The target is an RNA polymerase sigma-70 factor of the ECF subfamily, from Clostridia.

Target sequence: MNMDDREIIELFFGRSEAAVSATEEKYGAYFRYIAGNILGDARDVEECVNDVLATLWRLIPPAAPANFKAYAGRITRNLALKRLEHNSAVKRSGCDLILDELANVLPDSEEDILGTMLLRDTIHKFLSSLPEKKRRIFLRRYWYMSSIADIAADFGMSEGNVRTTLMRLQQDLRKMLAAEGIEVGK

Starting minibinder: MSEEEIVEKGLKAGEKVLDAYKKGKVSEKAKKIVEKLIKLLKEGSPKEKQIIFFLLILADLVN

Predicted structure:
Amino acid sequence: MNMDDREIIELFFGRSEAAVSATEEKYGAYFRYIAGNILGDARDVEECVNDVLATLWRLIPPAAPANFKAYAGRITRNLALKRLEHNSAVKRSGCDLILDELANVLPDSEEDILGTMLLRDTIHKFLSSLPEKKRRIFLRRYWYMSSIADIAADFGMSEGNVRTTLMRLQQDLRKMLAAEGIEVGK
Amino acid sequence: MSEEEIVEKGLKAGEKVLDAYKKGKVSEKAKKIVEKLIKLLKEGSPKEKQIIFFLLILADLVN
């Protein structure tokens, strides 16, 4: 039943709507897995998957990915993160959840918790002190591991502006860690 | 990322910090923190692994 990825790409290039149904049949569960790990609501996941299919239809052609699954998976992740970003209630809840979970990291033993807790508490303070936009950019980069290009596109910024923003945030974090007596590097 | 990828990448980040320690670029305190985080990364629940991974990435970042 499942079509070869090359055949699916050929259907996209031929502007056959069968490309969309073949992609969903073969990779729909994969897309839902990726989106579900980022989005909490099943409706958001289904809408995200529909956005993935529409995006693939628009981008192919001229995109001709050598690895279709990886390409489509990357689009799924980016669209899920963009949806999370644009949904202010979900976005606020997601940031609060990350900050709450950071505050609750369990130490291995009670005797050795001070260093780990100080690091955790310092990073929590740092993230909490940031303006919302800078916090979101930082988390997109280092929690969600998004590329600079994807962040730039999603936030309406140049790649250089994203890099400069992250560099300044890194410097601020380093200063805050040093002020708390945590010197991770020289 | 899968649980396996989180552990693999977290260990790689931690190893970079420990290598920097051997080169005199990282304090003894930071080394001990990273060693503890690596242990917790291996033993933690999936949520704990994600948080510890984040901490290890940031520890590597600021070196």

Every structure and outcome here is computed, and none is measured.

## Design 1

The binder changes are K25R, K39R and F54M. Loop residue K25 forms a backbone hydrogen bond with target K186, K39 in helix 2 has no steady partner, and F54 in helix 3 sits among target L127, F138, L139, Y142 and W143. The design is predicted to bind far worse than the starting sequence, which remains the reference, the best design so far. No reliable pose emerges. Lost aromatic packing is a plausible cause, though the changes are not separated.

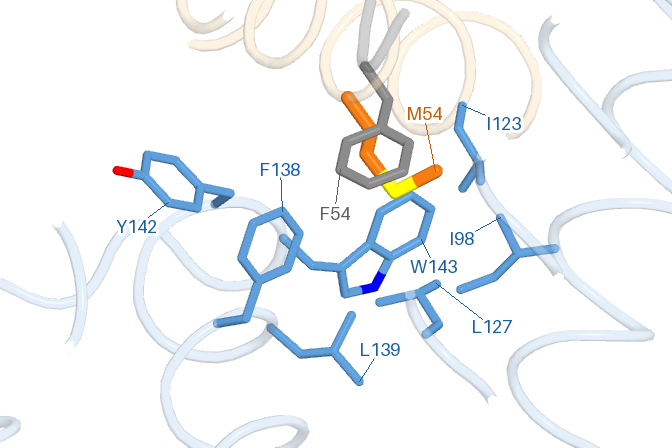
F54M near target F138, Y142 and W143, with the old side chain gray, the new one orange and target residues blue. Only one of the repeated predictions is pictured each time, with dashes for its possible hydrogen bonds; the discussion ignores those that don't recur across predictions.

## Design 2

I57N, L58R and A59Y alter helix 3. Binder L58 packs against target I123, F138, Y142 and L173, while I57 only grazes target Y142 and A59 target V184. Together they are predicted to destabilize the complex severely, leaving its geometry uncertain. A charged arginine probably suits that hydrophobic patch poorly.

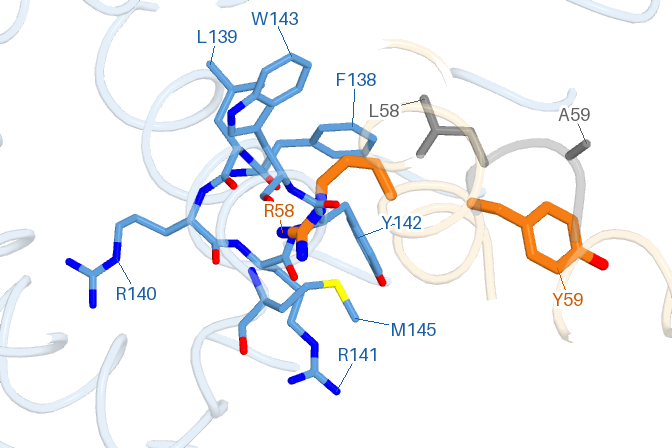
L58R and A59Y overlaid on the reference pose, near target F138, Y142 and W143.

## Design 3

A30L enlarges a helix 2 alanine that scarcely reaches target E183 and V184. This design is predicted to bind far better and becomes the reference. The leucine rests on target I182, and binder I57 gains packing against target Y142. The longer nonpolar side chain likely fills space that alanine leaves open.

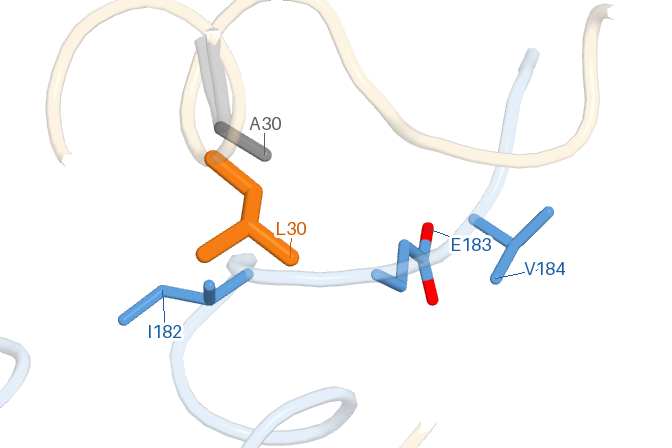
A30L beside target I182, E183 and V184.

## Design 4

K36M replaces a helix 2 lysine that skims target S109 and T116, and L58N replaces the leucine against target I123, F138, Y142 and L173. Predicted binding is much worse, with no dependable pose. Asparagine may be too polar for these hydrophobic neighbors.

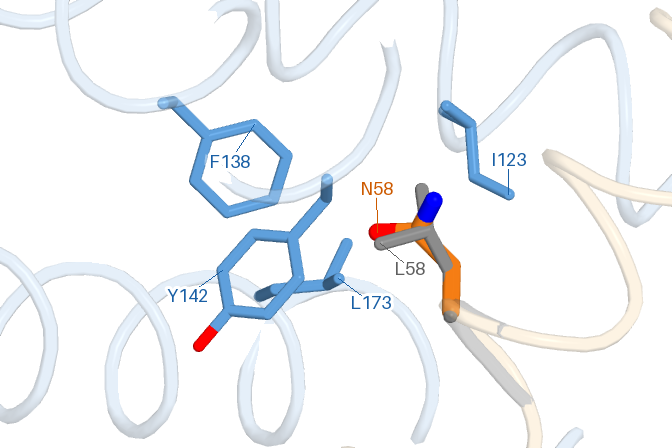
L58N overlaid on the reference pose, with target I123, F138, Y142 and L173.

## Design 5

I51V and L61A shorten two helix 3 side chains. Binder I51 touches target E101, L102, V105 and W143, while L61 touches target F138, Y142 and Q170, with a backbone hydrogen bond to the last. The pair is predicted to stabilize the complex, and both changes carry forward.

V51 trades target W143 for L106, and A61 keeps only target Y142. Binder K25 regains its bond to target K186, binder K47 reaches target V105, and binder L30 moves from target I182 to V184. Smaller side chains may let the binder settle more comfortably.

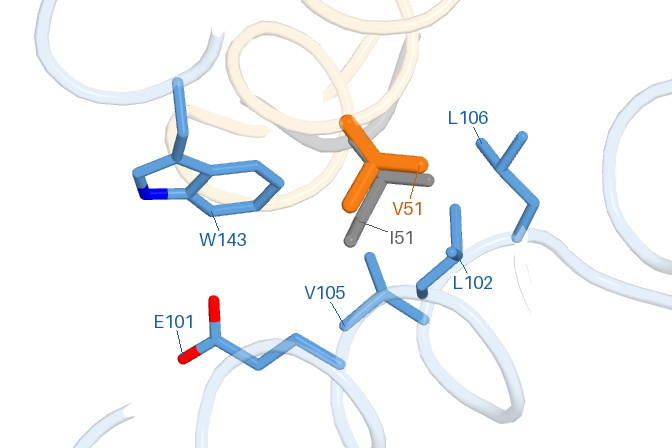
I51V among target E101, L102, V105, L106 and W143.

## Design 6

E48I replaces a helix 3 glutamate lying against target V105 and L106. The change is predicted to destabilize the complex greatly. Isoleucine finds no steady partner, binder K47 loses target V105, and binder V51 and I52 lose target L106. Glutamate's longer, unbranched chain may fit this loop better.

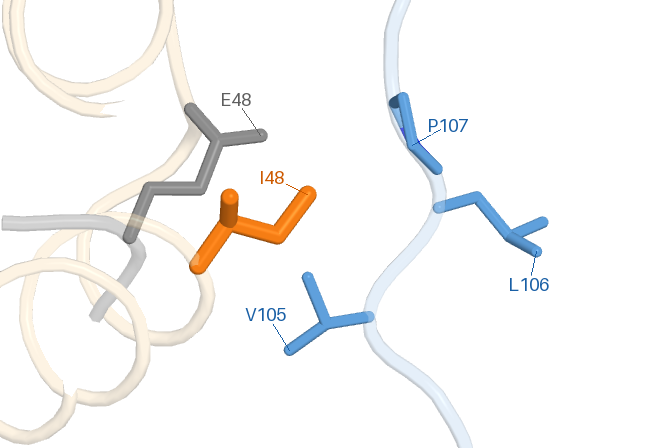
E48I beside target V105, L106 and P107.

## Design 7

L58A trims the binder leucine that meets target I123, F138 and Y142. With this change alone, the design is predicted to bind far worse. It cannot be placed reliably, suggesting that the patch needs more hydrophobic bulk than a methyl group supplies.

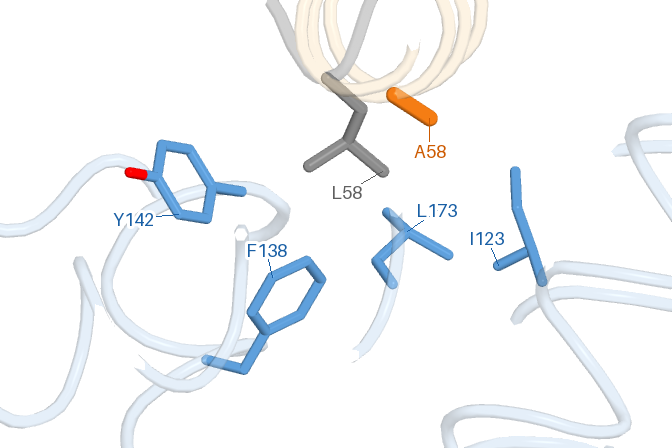
L58A with target I123, F138, Y142 and L173.

## Design 8

F54Q puts an amide in place of the ring surrounded by target L102, L127, L139, Y142 and W143. A large destabilization is predicted, and the pose is unresolved. Glutamine probably cannot replace the ring's packing, and burying its polar end would be costly.

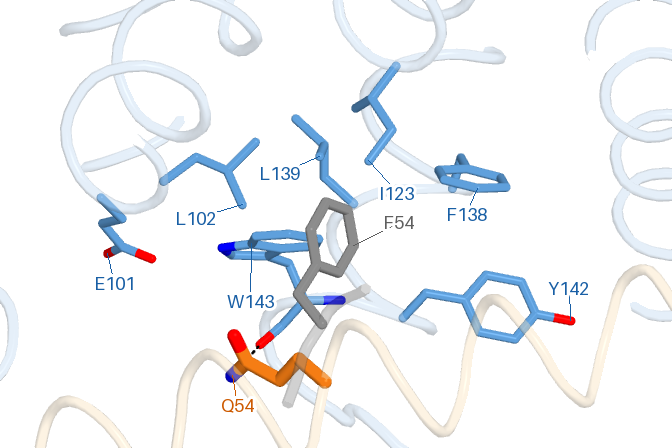
F54Q near target L102, L139, Y142 and W143.

## Design 9

This design combines S27N, L37T and I57W. Binder loop residue S27 hydrogen-bonds to the backbone of target E183, L37 in helix 2 contacts target T116, and I57 lies on target Y142 and M145. It is predicted to bind much worse and has no trustworthy pose. Crowding by tryptophan or disruption of either other contact could be responsible.

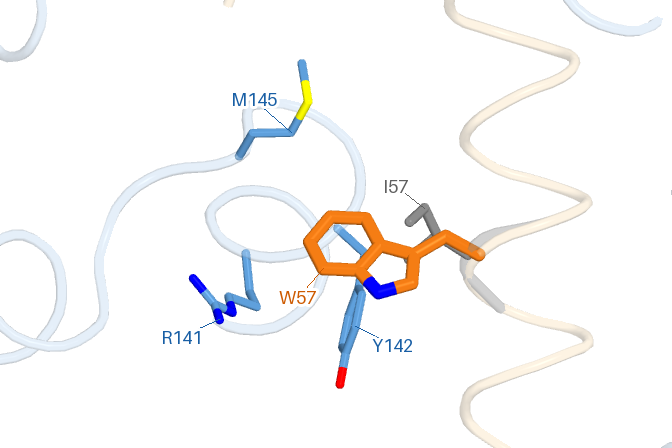
I57W beside target R141, Y142 and M145.

## Design 10

K36E, V51I and F54L come together. Binder K36 brushes target D112 and T116, V51 meets target E101, L102, V105 and L106, and F54 occupies the pocket by target Y142 and W143. The set is predicted to destabilize the complex strongly, and no clear arrangement results. Losing the ring and placing a negative charge near target D112 may both contribute.

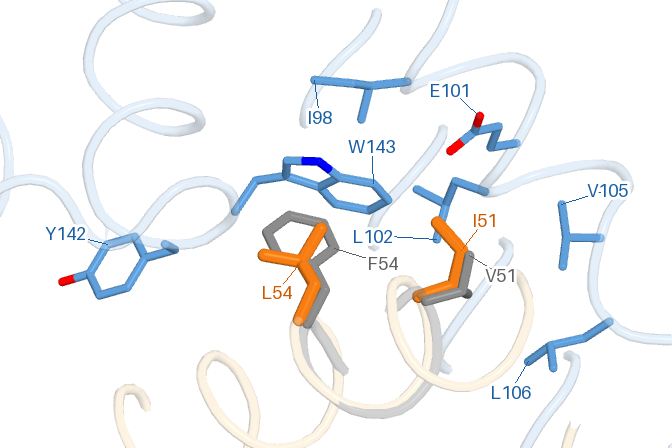
F54L and V51I overlaid on the reference pose, near target L102, V105, Y142 and W143.

## Design 11

K25L and S27W alter the binder loop that hydrogen-bonds to the backbone of target E183, G185 and K186. F54H changes the ring beside target Y142 and W143. Binding is predicted to be far worse, without a settled pose. Histidine is aromatic but perhaps too polar, although the loop changes could matter too.

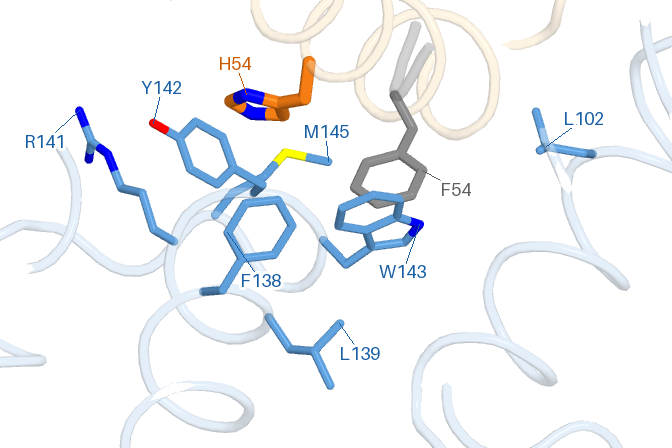
F54H among target L102, L139, Y142 and W143.

## Design 12

G24Y replaces a loop glycine at the edge of target K186, and L55Y a helix 3 leucine resting on target R120. The design is predicted to bind far worse. Its placement is uncertain, and either site may lack room for tyrosine.

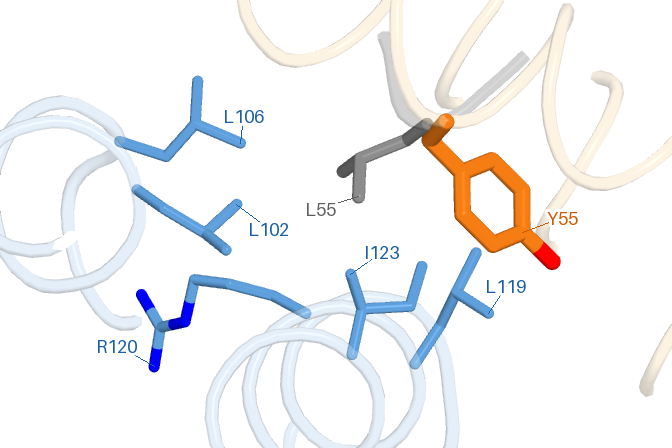
L55Y overlaid on the reference pose, near target L119, R120 and I123.

## Design 13

G24E changes only that glycine, which lightly touches target K186. It is predicted to destabilize the complex sharply. Glutamate makes similarly slight contact despite the opposite charges. Binder K25 loses its backbone bond to target K186 and binder K47 leaves target V105, although binder L30 gains target I182. The loop may depend on glycine's backbone flexibility.

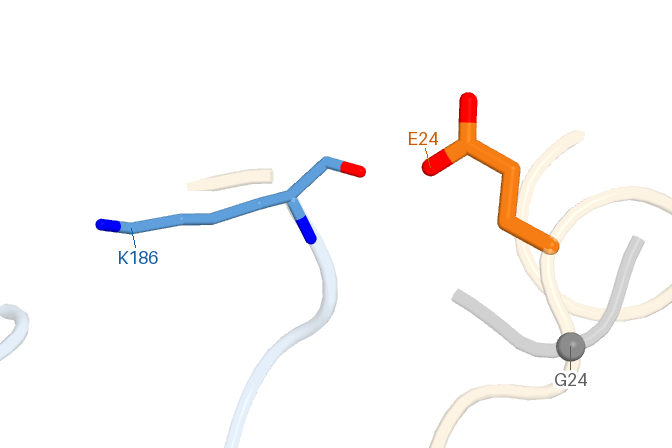
G24E beside target K186.

## Design 14

L37M and F54R replace the leucine on target T116 and the ring among target L102, L127, L139, Y142 and W143. Much worse binding is predicted, with no convincing pose. The cost of burying arginine's charge is a likely contributor.

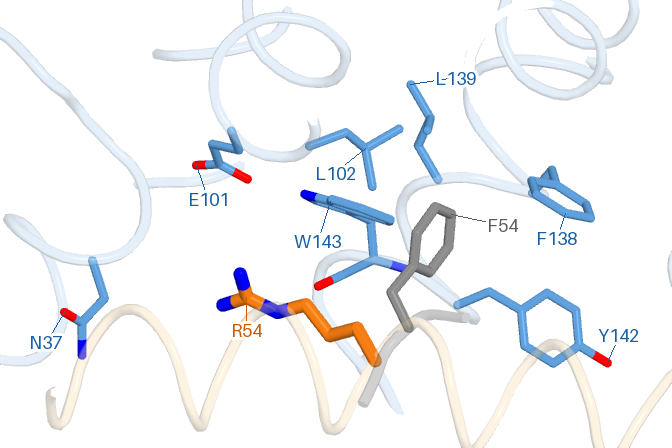
F54R near target E101, L102, Y142 and W143.

## Design 15

V51I, F53R and F54K all fall in helix 3. Binder V51 contacts target E101, L102, V105 and L106, F53 covers target M145, and F54 fills its hydrophobic pocket. The combination is predicted to bind far worse.

I51 exchanges target L106 for W143 and loses target L102, while R53 hardly reaches target M145. K54 lies against target W143 and M145, hydrogen-bonding to the former's backbone. That bond probably cannot compensate for leaving most of the pocket unfilled.

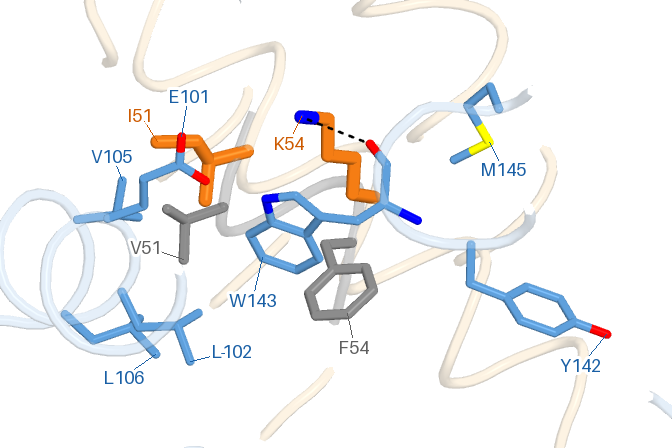
F54K and V51I with target E101, V105, W143 and M145.

## Design 16

The changes are E48M, Q50W and F54I. Binder E48 touches target V105 and L106, Q50 touches target W143, and F54 sits in the adjoining pocket. This design is predicted to bind worse.

The pose shifts, and M48 has no steady contact. W50 spreads over target E101, L102, V105 and W143, while I54 meets target L119 and I123. Tryptophan may partly make up for the missing phenylalanine.

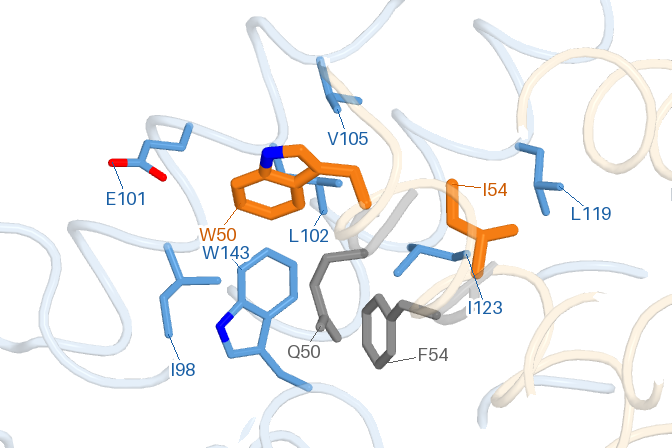
F54I and Q50W near target L102, V105, L119, I123 and W143.

## Design 17

K31A removes a helix 2 lysine with no steady target contact. In helix 3, L58V shortens the leucine on target I123, F138 and Y142, and V62L lengthens the valine on target L173 and V184. These changes are predicted to stabilize the complex, and all three are kept.

A31 still has no steady partner, and V58 retains leucine's contacts. L62 adds packing against target Q170 and R174, keeping the backbone hydrogen bond to the latter. Binder S27 and K29 gain bonds to the backbone of target E183 and E180, respectively, and binder L30 regains target I182. The broader contact may explain the gain, but no change is tested alone.

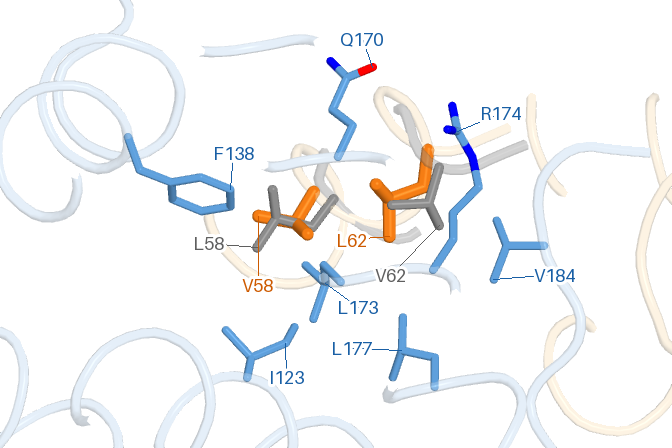
V62L and L58V with target I123, F138, Q170, L173, R174 and V184.

## Resulting binder

Design 17 is the best overall, carrying A30L, K31A, I51V, L58V, L61A and V62L. It is predicted to bind far better than the start, with a confidently modelled interface.

Final sequence: MSEEEIVEKGLKAGEKVLDAYKKGKVSEKLAKIVEKLIKLLKEGSPKEKQVIFFLLIVADALN

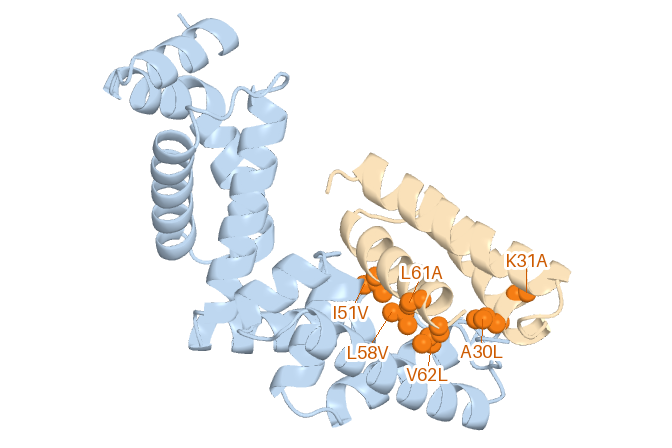
The final complex, with the target pale blue, the binder pale orange and side chains that differ from the start as orange spheres.

## What the target wants

The predictions favor a hydrophobic face on binder helix 3, centered on F54 in the pocket lined by target L102, L127, F138, L139, Y142 and W143. Every design replacing this phenylalanine is predicted to bind worse, though only glutamine is tested alone. Binder position 58 suits leucine or, in the final combination, valine. Valine at 51, alanine at 61 and leucine at 62 are favored within their combinations.

Along the target's C-terminal loop, the clearest predicted gain comes from binder L30, with binder S27 and K29 supplying hydrogen bonds nearby. The predictions also favor keeping binder G24 and E48. They argue against polar or charged side chains at binder 54 and 58, alanine at 58, and assuming that a more hydrophobic residue always packs better.